Client: The target is a DUF1934 domain-containing protein from Bacillota.

Target sequence: MTQFIVLKDKISDQKIYEGEGTISFEGKEKKKIAFHDKQASYIYKLYKDHCEIISESEMKVCLSLYPCQKGAGTIETPFGVIDVTTQTQKYEISEYLIELAYTLSLQGDEQLFHFGLELIEKE

Starting nanobody sequence: EVQLVESGGGLVQPGRSLTLSCAASGFTSSILLMGWYRQAPGKQRELVAAILIALKLYADSVKGRFTISRDNAKNSIYLQMNSLRPEDTALYYCAAYVALINNFYWGQGTQVTVSS

The predicted pose of the binder on its target:
Amino acid sequence: MTQFIVLKDKISDQKIYEGEGTISFEGKEKKKIAFHDKQASYIYKLYKDHCEIISESEMKVCLSLYPCQKGAGTIETPFGVIDVTTQTQKYEISEYLIELAYTLSLQGDEQLFHFGLELIEKE
Amino acid sequence: EVQLVESGGGLVQPGRSLTLSCAASGFTSSILLMGWYRQAPGKQRELVAAILIALKLYADSVKGRFTISRDNAKNSIYLQMNSLRPEDTALYYCAAYVALINNFYWGQGTQVTVSS
Repeated sequence: MTQFIVLKDKISDQKIYEGEGTISFEGKEKKKIAFHDKQASYIYKLYKDHCEIISESEMKVCLSLYPCQKGAGTIETPFGVIDVTTQTQKYEISEYLIELAYTLSLQGDEQLFHFGLELIEKE
Repeated sequence: EVQLVESGGGLVQPGRSLTLSCAASGFTSSILLMGWYRQAPGKQRELVAAILIALKLYADSVKGRFTISRDNAKNSIYLQMNSLRPEDTALYYCAAYVALINNFYWGQGTQVTVSS
């Protein structure tokens, strides 16, 4: 089904996406949220004990995020696939909010990211 | 408002050097990647060089001749282009990718022409 969603960068307090998203289910405990804009597609896959975030534009980024342990990710570039590690600082998933704060680490360097995805019911 | 402003393009003879600059403004989120793309007439846009977190990446065709660098205090990247060839002639775009979920941001481009 389609649902109105808002993706916000919580560090800058900026909306990144506002519009329709597709909600689907793969088995009992797996929820998938997909949406796209002019340049990129985004997929959140919500599992029982972790989630996966996939974005694809000029690059494909796949991250696995766990609430209590380090995760992994890949960044597919024109020059090859680069492995990163993830560490989650905030992991809040509910019926209408997915809020994730995490660091991506690469070769001793790291960057912090913080996003909130709101699922807004129509009528 | 997010902006990327390129400078440093021009007309140069083969074998000479140019330095491109890109100043980023209006970014308040973490930038995962900043880099340079180029597009020659009739061709697809291609990645030339980038900094991904702190890892420097180069296209094989420019490796050893081009050097990318970043000044985080100025939120700027630079492309030092040495030993320029006619095949390097293109419109060079600065690009920034802000986190996993965001779009690429693009500058207007700066023309580099390598000709006798």

Consultant: The structures and binding effects discussed here, however plausible, are computed rather than measured.

Client: With each chain numbered sequentially, what does S29->H + L52->A do to the binder?

Consultant: S29 in CDR1 hydrogen-bonds to target D9, and L52 in CDR2 rests against target I75, I82 and L106. The modelled interface deteriorates. H29 keeps the bond, but A52 has no stable contact, so lost hydrophobic packing is the likelier cause. The starting sequence remains the working design.

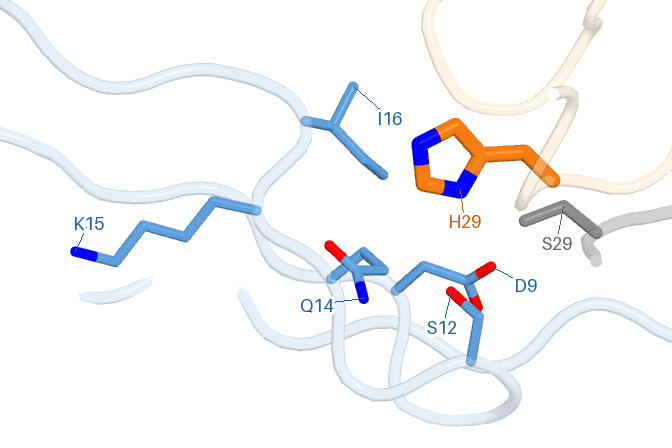
S29->H near target D9, S12 and Q14, with the old side chain gray, the new one orange and target residues blue. Each close-up shows one of several predicted models, with close polar atoms joined by dashes; the text counts only contacts that most of the models share.

Client: What about L55->F + N102->Q?

Consultant: L55 in CDR2 lies against target I82 and L106, while N102 in CDR3 only grazes target Y42. The step is predicted to be neutral and is not kept. F55 retains both partners and adds target Q107, and Q102 stays loosely engaged. Both sites appear to accept a larger residue without profiting from it.

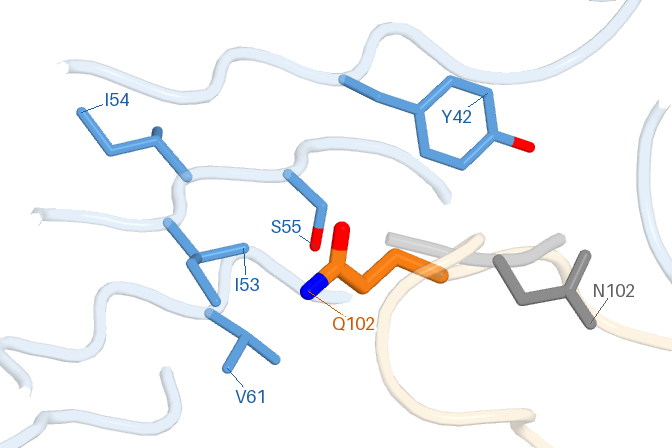
N102->Q near target Y42, S55 and V61, with the old binder laid onto the new pose.

Client: And N102->G + F104->Q, both in CDR3?

Consultant: N102 has that light touch on target Y42, and F104 leans on target E58 and M59. Computed binding goes up, making this the working design. Neither new residue makes much contact, though binder Y37 gains a hydrogen bond to target E58. Glycine may let the loop settle more comfortably, but the two substitutions cannot be separated here.

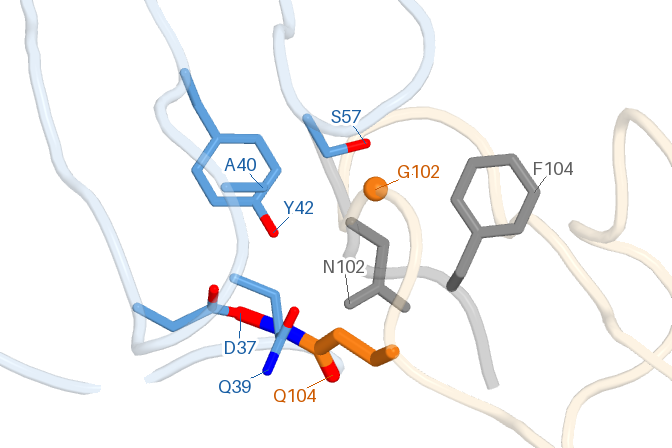
N102->G + F104->Q near target Q39, Y42 and S57, with the old binder overlaid on the new pose.

Client: How does Y97->S + Q104->N fare?

Consultant: In CDR3, Y97 sits against target M59, and Q104 brushes target Q39. The predicted effect is negative, so the pair is dropped. S97 hardly reaches the methionine, N104 remains peripheral, and several CDR1 contacts disappear. Removing the aromatic ring probably matters more than shortening an already loose amide.

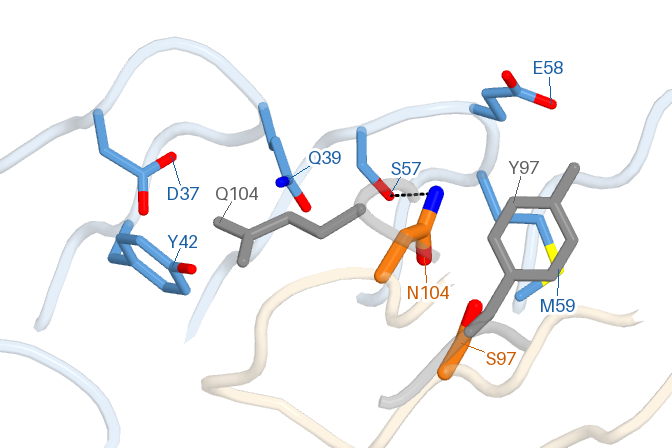
Y97->S + Q104->N with target Q39, E58 and M59.

Client: What happens with S29->G + L52->A?

Consultant: Binder S29 bonds to target D9 and now touches I11 too, while binder L52 still meets target I75, I82 and L106. Computed binding goes down sharply. G29 has no lasting contact, and A52 only skims L106. The same alanine cost less alongside H29, which kept the D9 bond. That suggests the bond matters, although the working design has changed in between.

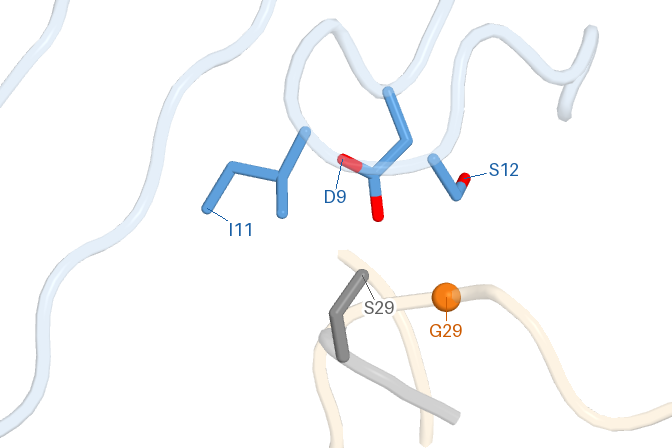
S29->G beside target D9, I11 and S12.

Client: What of A54->S + Q104->F?

Consultant: A54 in CDR2 touches target D109, and Q104 is at the fringe of target Q39. Computed binding hardly moves, and the working design stands. S54 adds a hydrogen bond to D109 and F104 recovers target E58 and M59, but binder Y37 loses its bond to E58. The gains and losses may cancel.

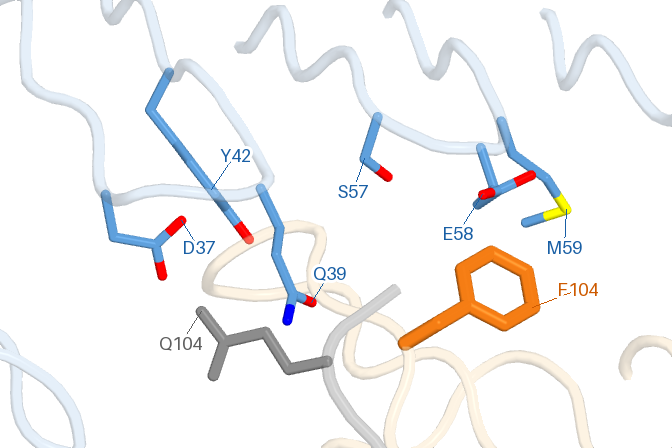
Q104->F with target Q39, E58 and M59.

Client: Suppose CDR1 takes I31->L + L32->W.

Consultant: The backbone of I31 hydrogen-bonds to target Q111, and L32 nestles against target I75 and F113. This step is predicted to be deleterious. W32 keeps both partners and reaches Q111, but L31 loses the backbone bond. Either the bulky indole or the altered branching at position 31 could be displacing the loop.

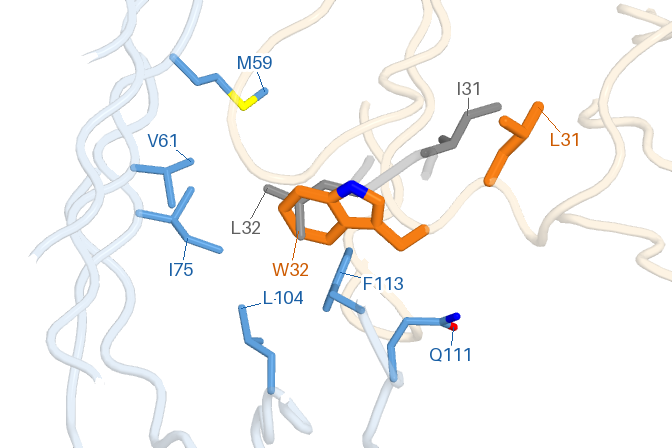
I31->L + L32->W among target I75, Q111 and F113.

Client: How about S30->Y + L57->T?

Consultant: S30 in CDR1 bonds to target D9 and touches F115, while L57 in CDR2 covers target F79 and I82. The modelled interface deteriorates badly. Y30 spreads over target D9, I16, F113 and F115 without the hydrogen bond, and T57 holds only F79. Broader contact apparently cannot make up for a lost polar bond, a less hydrophobic residue 57, or both.

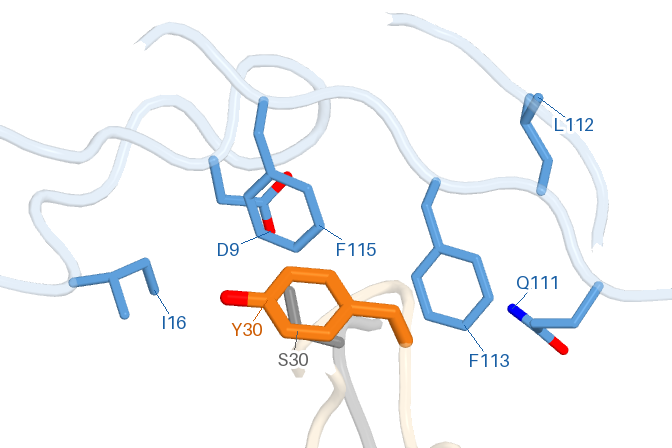
S30->Y among target D9, I16, F113 and F115.

Client: And L57->M + A99->L?

Consultant: L57 contacts target F79 and I82, and A99 in CDR3 contacts target F113 and F115. The modelled interface improves, and both substitutions enter the working design. L99 keeps the two phenylalanines and extends to target V61 and Y102, whereas M57 touches only F79. Leucine plausibly fills hydrophobic space that alanine left empty, although neither change is tested alone.

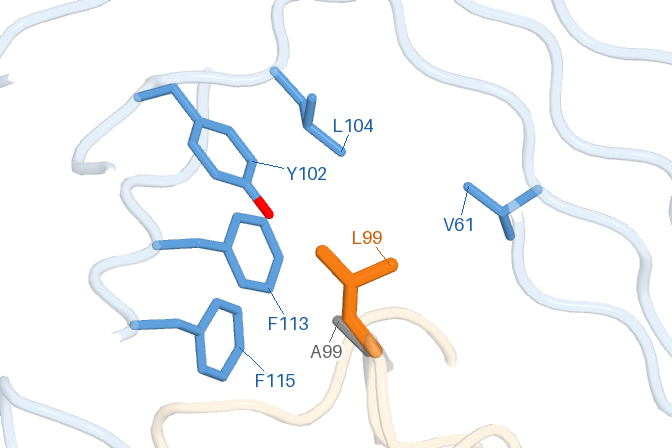
A99->L among target V61, Y102, F113 and F115.

Client: What comes of A54->K + I101->F?

Consultant: A54 adjoins target D109. I101 in CDR3 meets target I16 and Y42, with a backbone bond to the latter. The predicted effect is neutral, so neither is carried forward. K54 forms a salt bridge with D109, while F101 keeps I16 and the backbone bond but loses the packing against Y42. The salt bridge may do little more than repay the cost of stripping water from its charges.

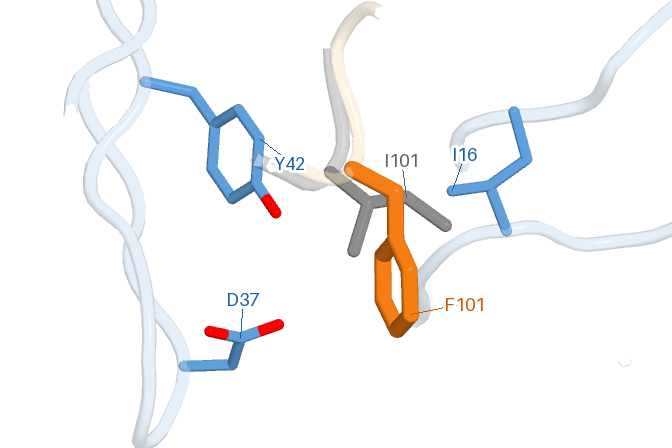
I101->F near target I16, D37 and Y42.

Client: What does N103->R + Q104->F do?

Consultant: In CDR3, N103 hydrogen-bonds to target D37 and touches Q39, while Q104 grazes target Q39 and E58. The pair is predicted to be beneficial and joins the working design. R103 makes a salt bridge with D37, and F104 again lies against target E58 and M59. Restoring phenylalanine brought no gain alongside S54, which points toward arginine or the combination, though contacts also shift elsewhere.

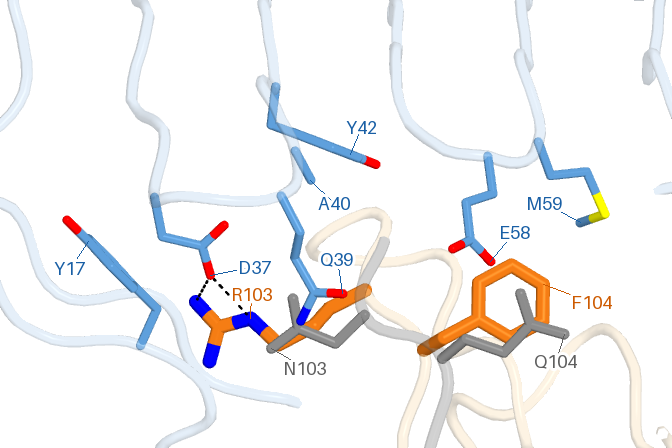
N103->R + Q104->F with target D37, Q39, E58 and M59.

Client: How does I31->P + M57->G compare?

Consultant: I31 has its backbone bond to target Q111, and M57 now spans target F79 and I82. The predicted effect is strongly negative. P31 preserves the bond, but G57 scarcely reaches F79, and binder F27 loses its packing against target Q14 and I16. Glycine probably uncovers a hydrophobic patch, and proline may also strain CDR1.

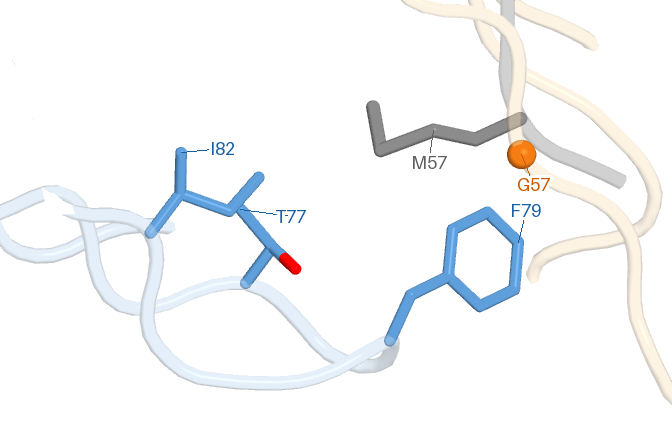
M57->G beside target T77, F79 and I82.

Client: And I31->Y + L100->R?

Consultant: I31 bonds to target Q111 as before. L100 in CDR3 sits among target D9, I16, F113 and F115, with a backbone bond to Y42. Computed binding goes down steeply. Y31 keeps its bond, while R100 loses I16 and Y42 and forms a salt bridge with D9. Binder S29 loses its own bond to D9, so arginine may be competing with CDR1, though the tyrosine could share the blame.

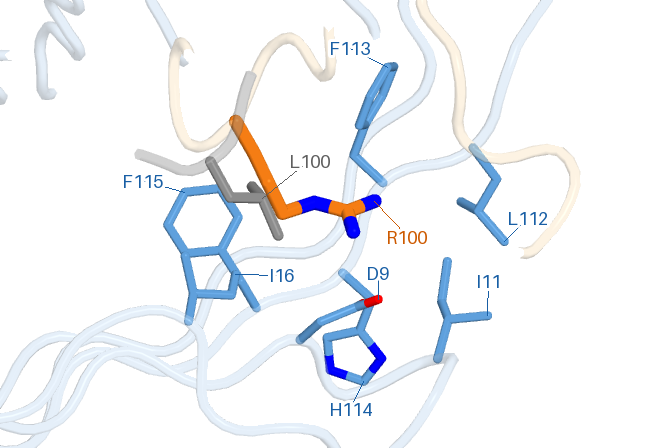
L100->R among target D9, I16, F113 and F115.

Client: What about M34->R + L100->P?

Consultant: M34 in CDR1 has no regular target contact, and L100 occupies the largely hydrophobic site just described. Computed binding stays about level, leaving the working design unchanged. R34 also makes no stable contact. P100 settles against target L7, Y42 and F115, with a backbone bond to target S55. One set of nonpolar contacts seems able to replace another here.

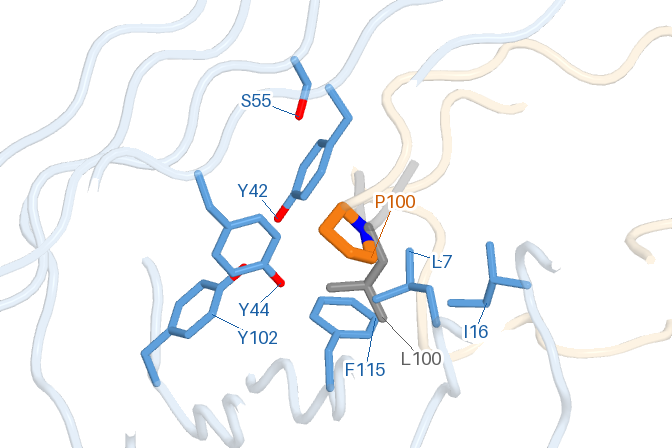
L100->P among target L7, Y42, S55 and F115.

Client: How does G26->Q + Y58->V turn out?

Consultant: G26 in CDR1 only brushes target Q14, as Y58 in CDR2 does target F79. This step is predicted to be neutral and is set aside. The replacements make the same faint contacts, suggesting that both positions are too peripheral to contribute much.

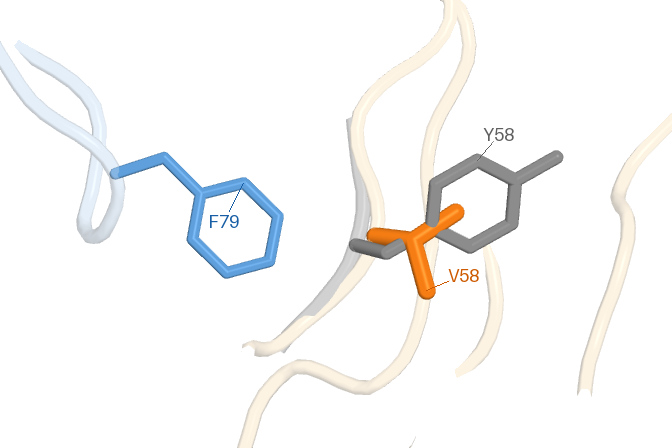
Y58->V beside target F79.

Client: What is the effect of S30->T + I31->R?

Consultant: S30 hydrogen-bonds to target D9, and the I31 backbone to target Q111. The modelled interface deteriorates severely. Both bonds vanish, leaving the new residues just within reach of Q111, and binder S29 also lets go of D9. Threonine retains a hydroxyl, so its extra methyl or the neighboring arginine may be spoiling the loop's fit.

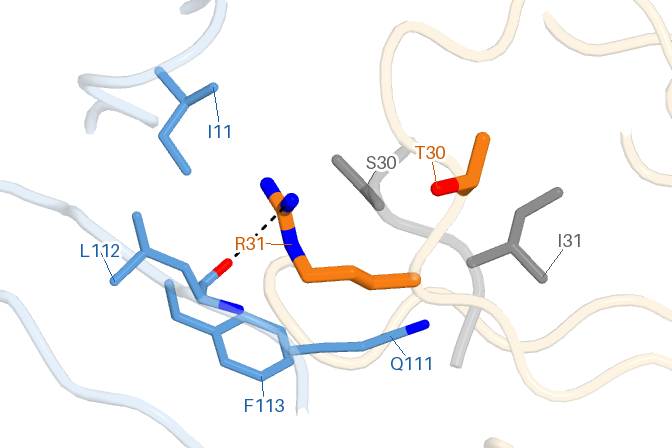
S30->T + I31->R near target I11, Q111 and F113, with the old binder overlaid on the new pose.

Client: And S29->P + M57->I?

Consultant: S29 bonds to target D9 and touches I11, while M57 lies across target F79 and I82. Computed binding goes down. P29 meets target I11 and S12 but cannot donate a hydrogen bond, and I57 retains only F79. Binder L47, L55 and A59 also lose contacts around that patch, so the cost may come from either site.

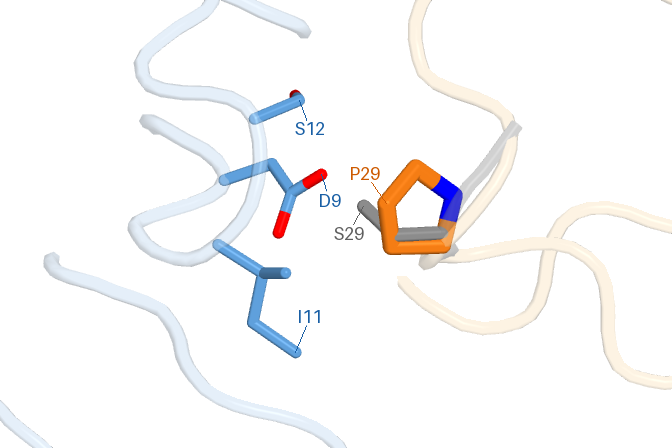
S29->P beside target D9, I11 and S12.

Client: What happens with S30->K + M57->D?

Consultant: S30 supplies a hydrogen bond to target D9, and M57 covers target F79 and I82. The step is predicted to be highly deleterious. The binder shifts its pose, with K30 forming a salt bridge to target D109 and a backbone bond to Q111, and both serine bonds to D9 are gone. D57 puts a charge against F79. Lysine may draw CDR1 out of place, while aspartate probably suits the nonpolar surface poorly.

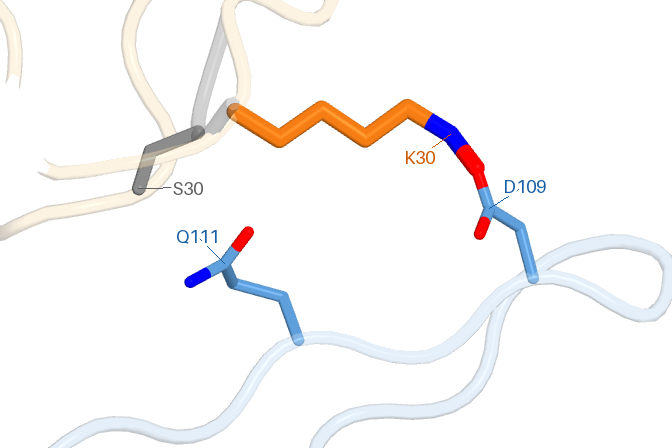
S30->K near target D109 and Q111, with the old binder overlaid on the new pose.

Client: Which design comes out best overall?

Consultant: It is the working design carrying L57->M + A99->L + N102->G + N103->R, with position 104 back at its starting phenylalanine. Its predicted binding is far better than that of the start, and its interface is modelled with confidence.

Final sequence: EVQLVESGGGLVQPGRSLTLSCAASGFTSSILLMGWYRQAPGKQRELVAAILIALKMYADSVKGRFTISRDNAKNSIYLQMNSLRPEDTALYYCAAYVLLIGRFYWGQGTQVTVSS

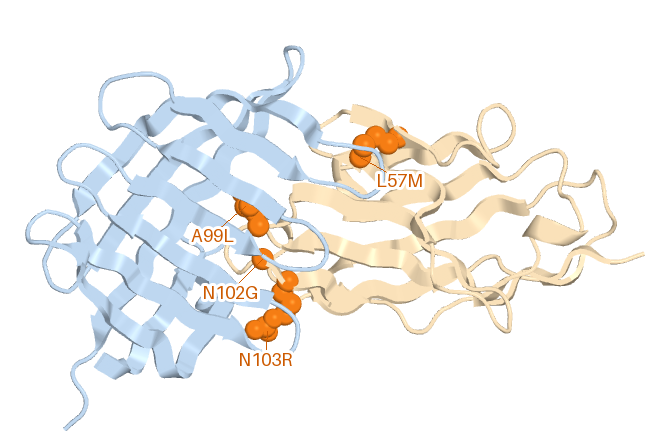
The final complex, with the target pale blue, the binder pale orange and side chains that differ from the start as orange spheres.

Client: So what does this target want from a binder?

Consultant: In CDR1, the predictions favor small hydrogen-bond donors, S29 and S30, facing target D9, and I31 with its backbone bonded to target Q111. Every step that alters these positions lowers computed binding, though always with a second substitution present. In CDR2 they favor sizeable hydrophobic side chains at 52, 55 and 57, over target I75, F79, I82 and L106.

In CDR3, they favor aromatic Y97 and F104 against target M59, L99 reaching target V61, Y102 and F113, and nonpolar residues at 100 and 101. A flexible G102 and a positive R103 facing target D37 complete that loop's preferred pattern.

The predictions argue against trimming binder positions 52 or 97, enlarging 30, or placing glycine or polar residues at 57. A new salt bridge is no guarantee of better computed binding, and it is best avoided where it costs CDR1 its hydrogen bonds to target D9.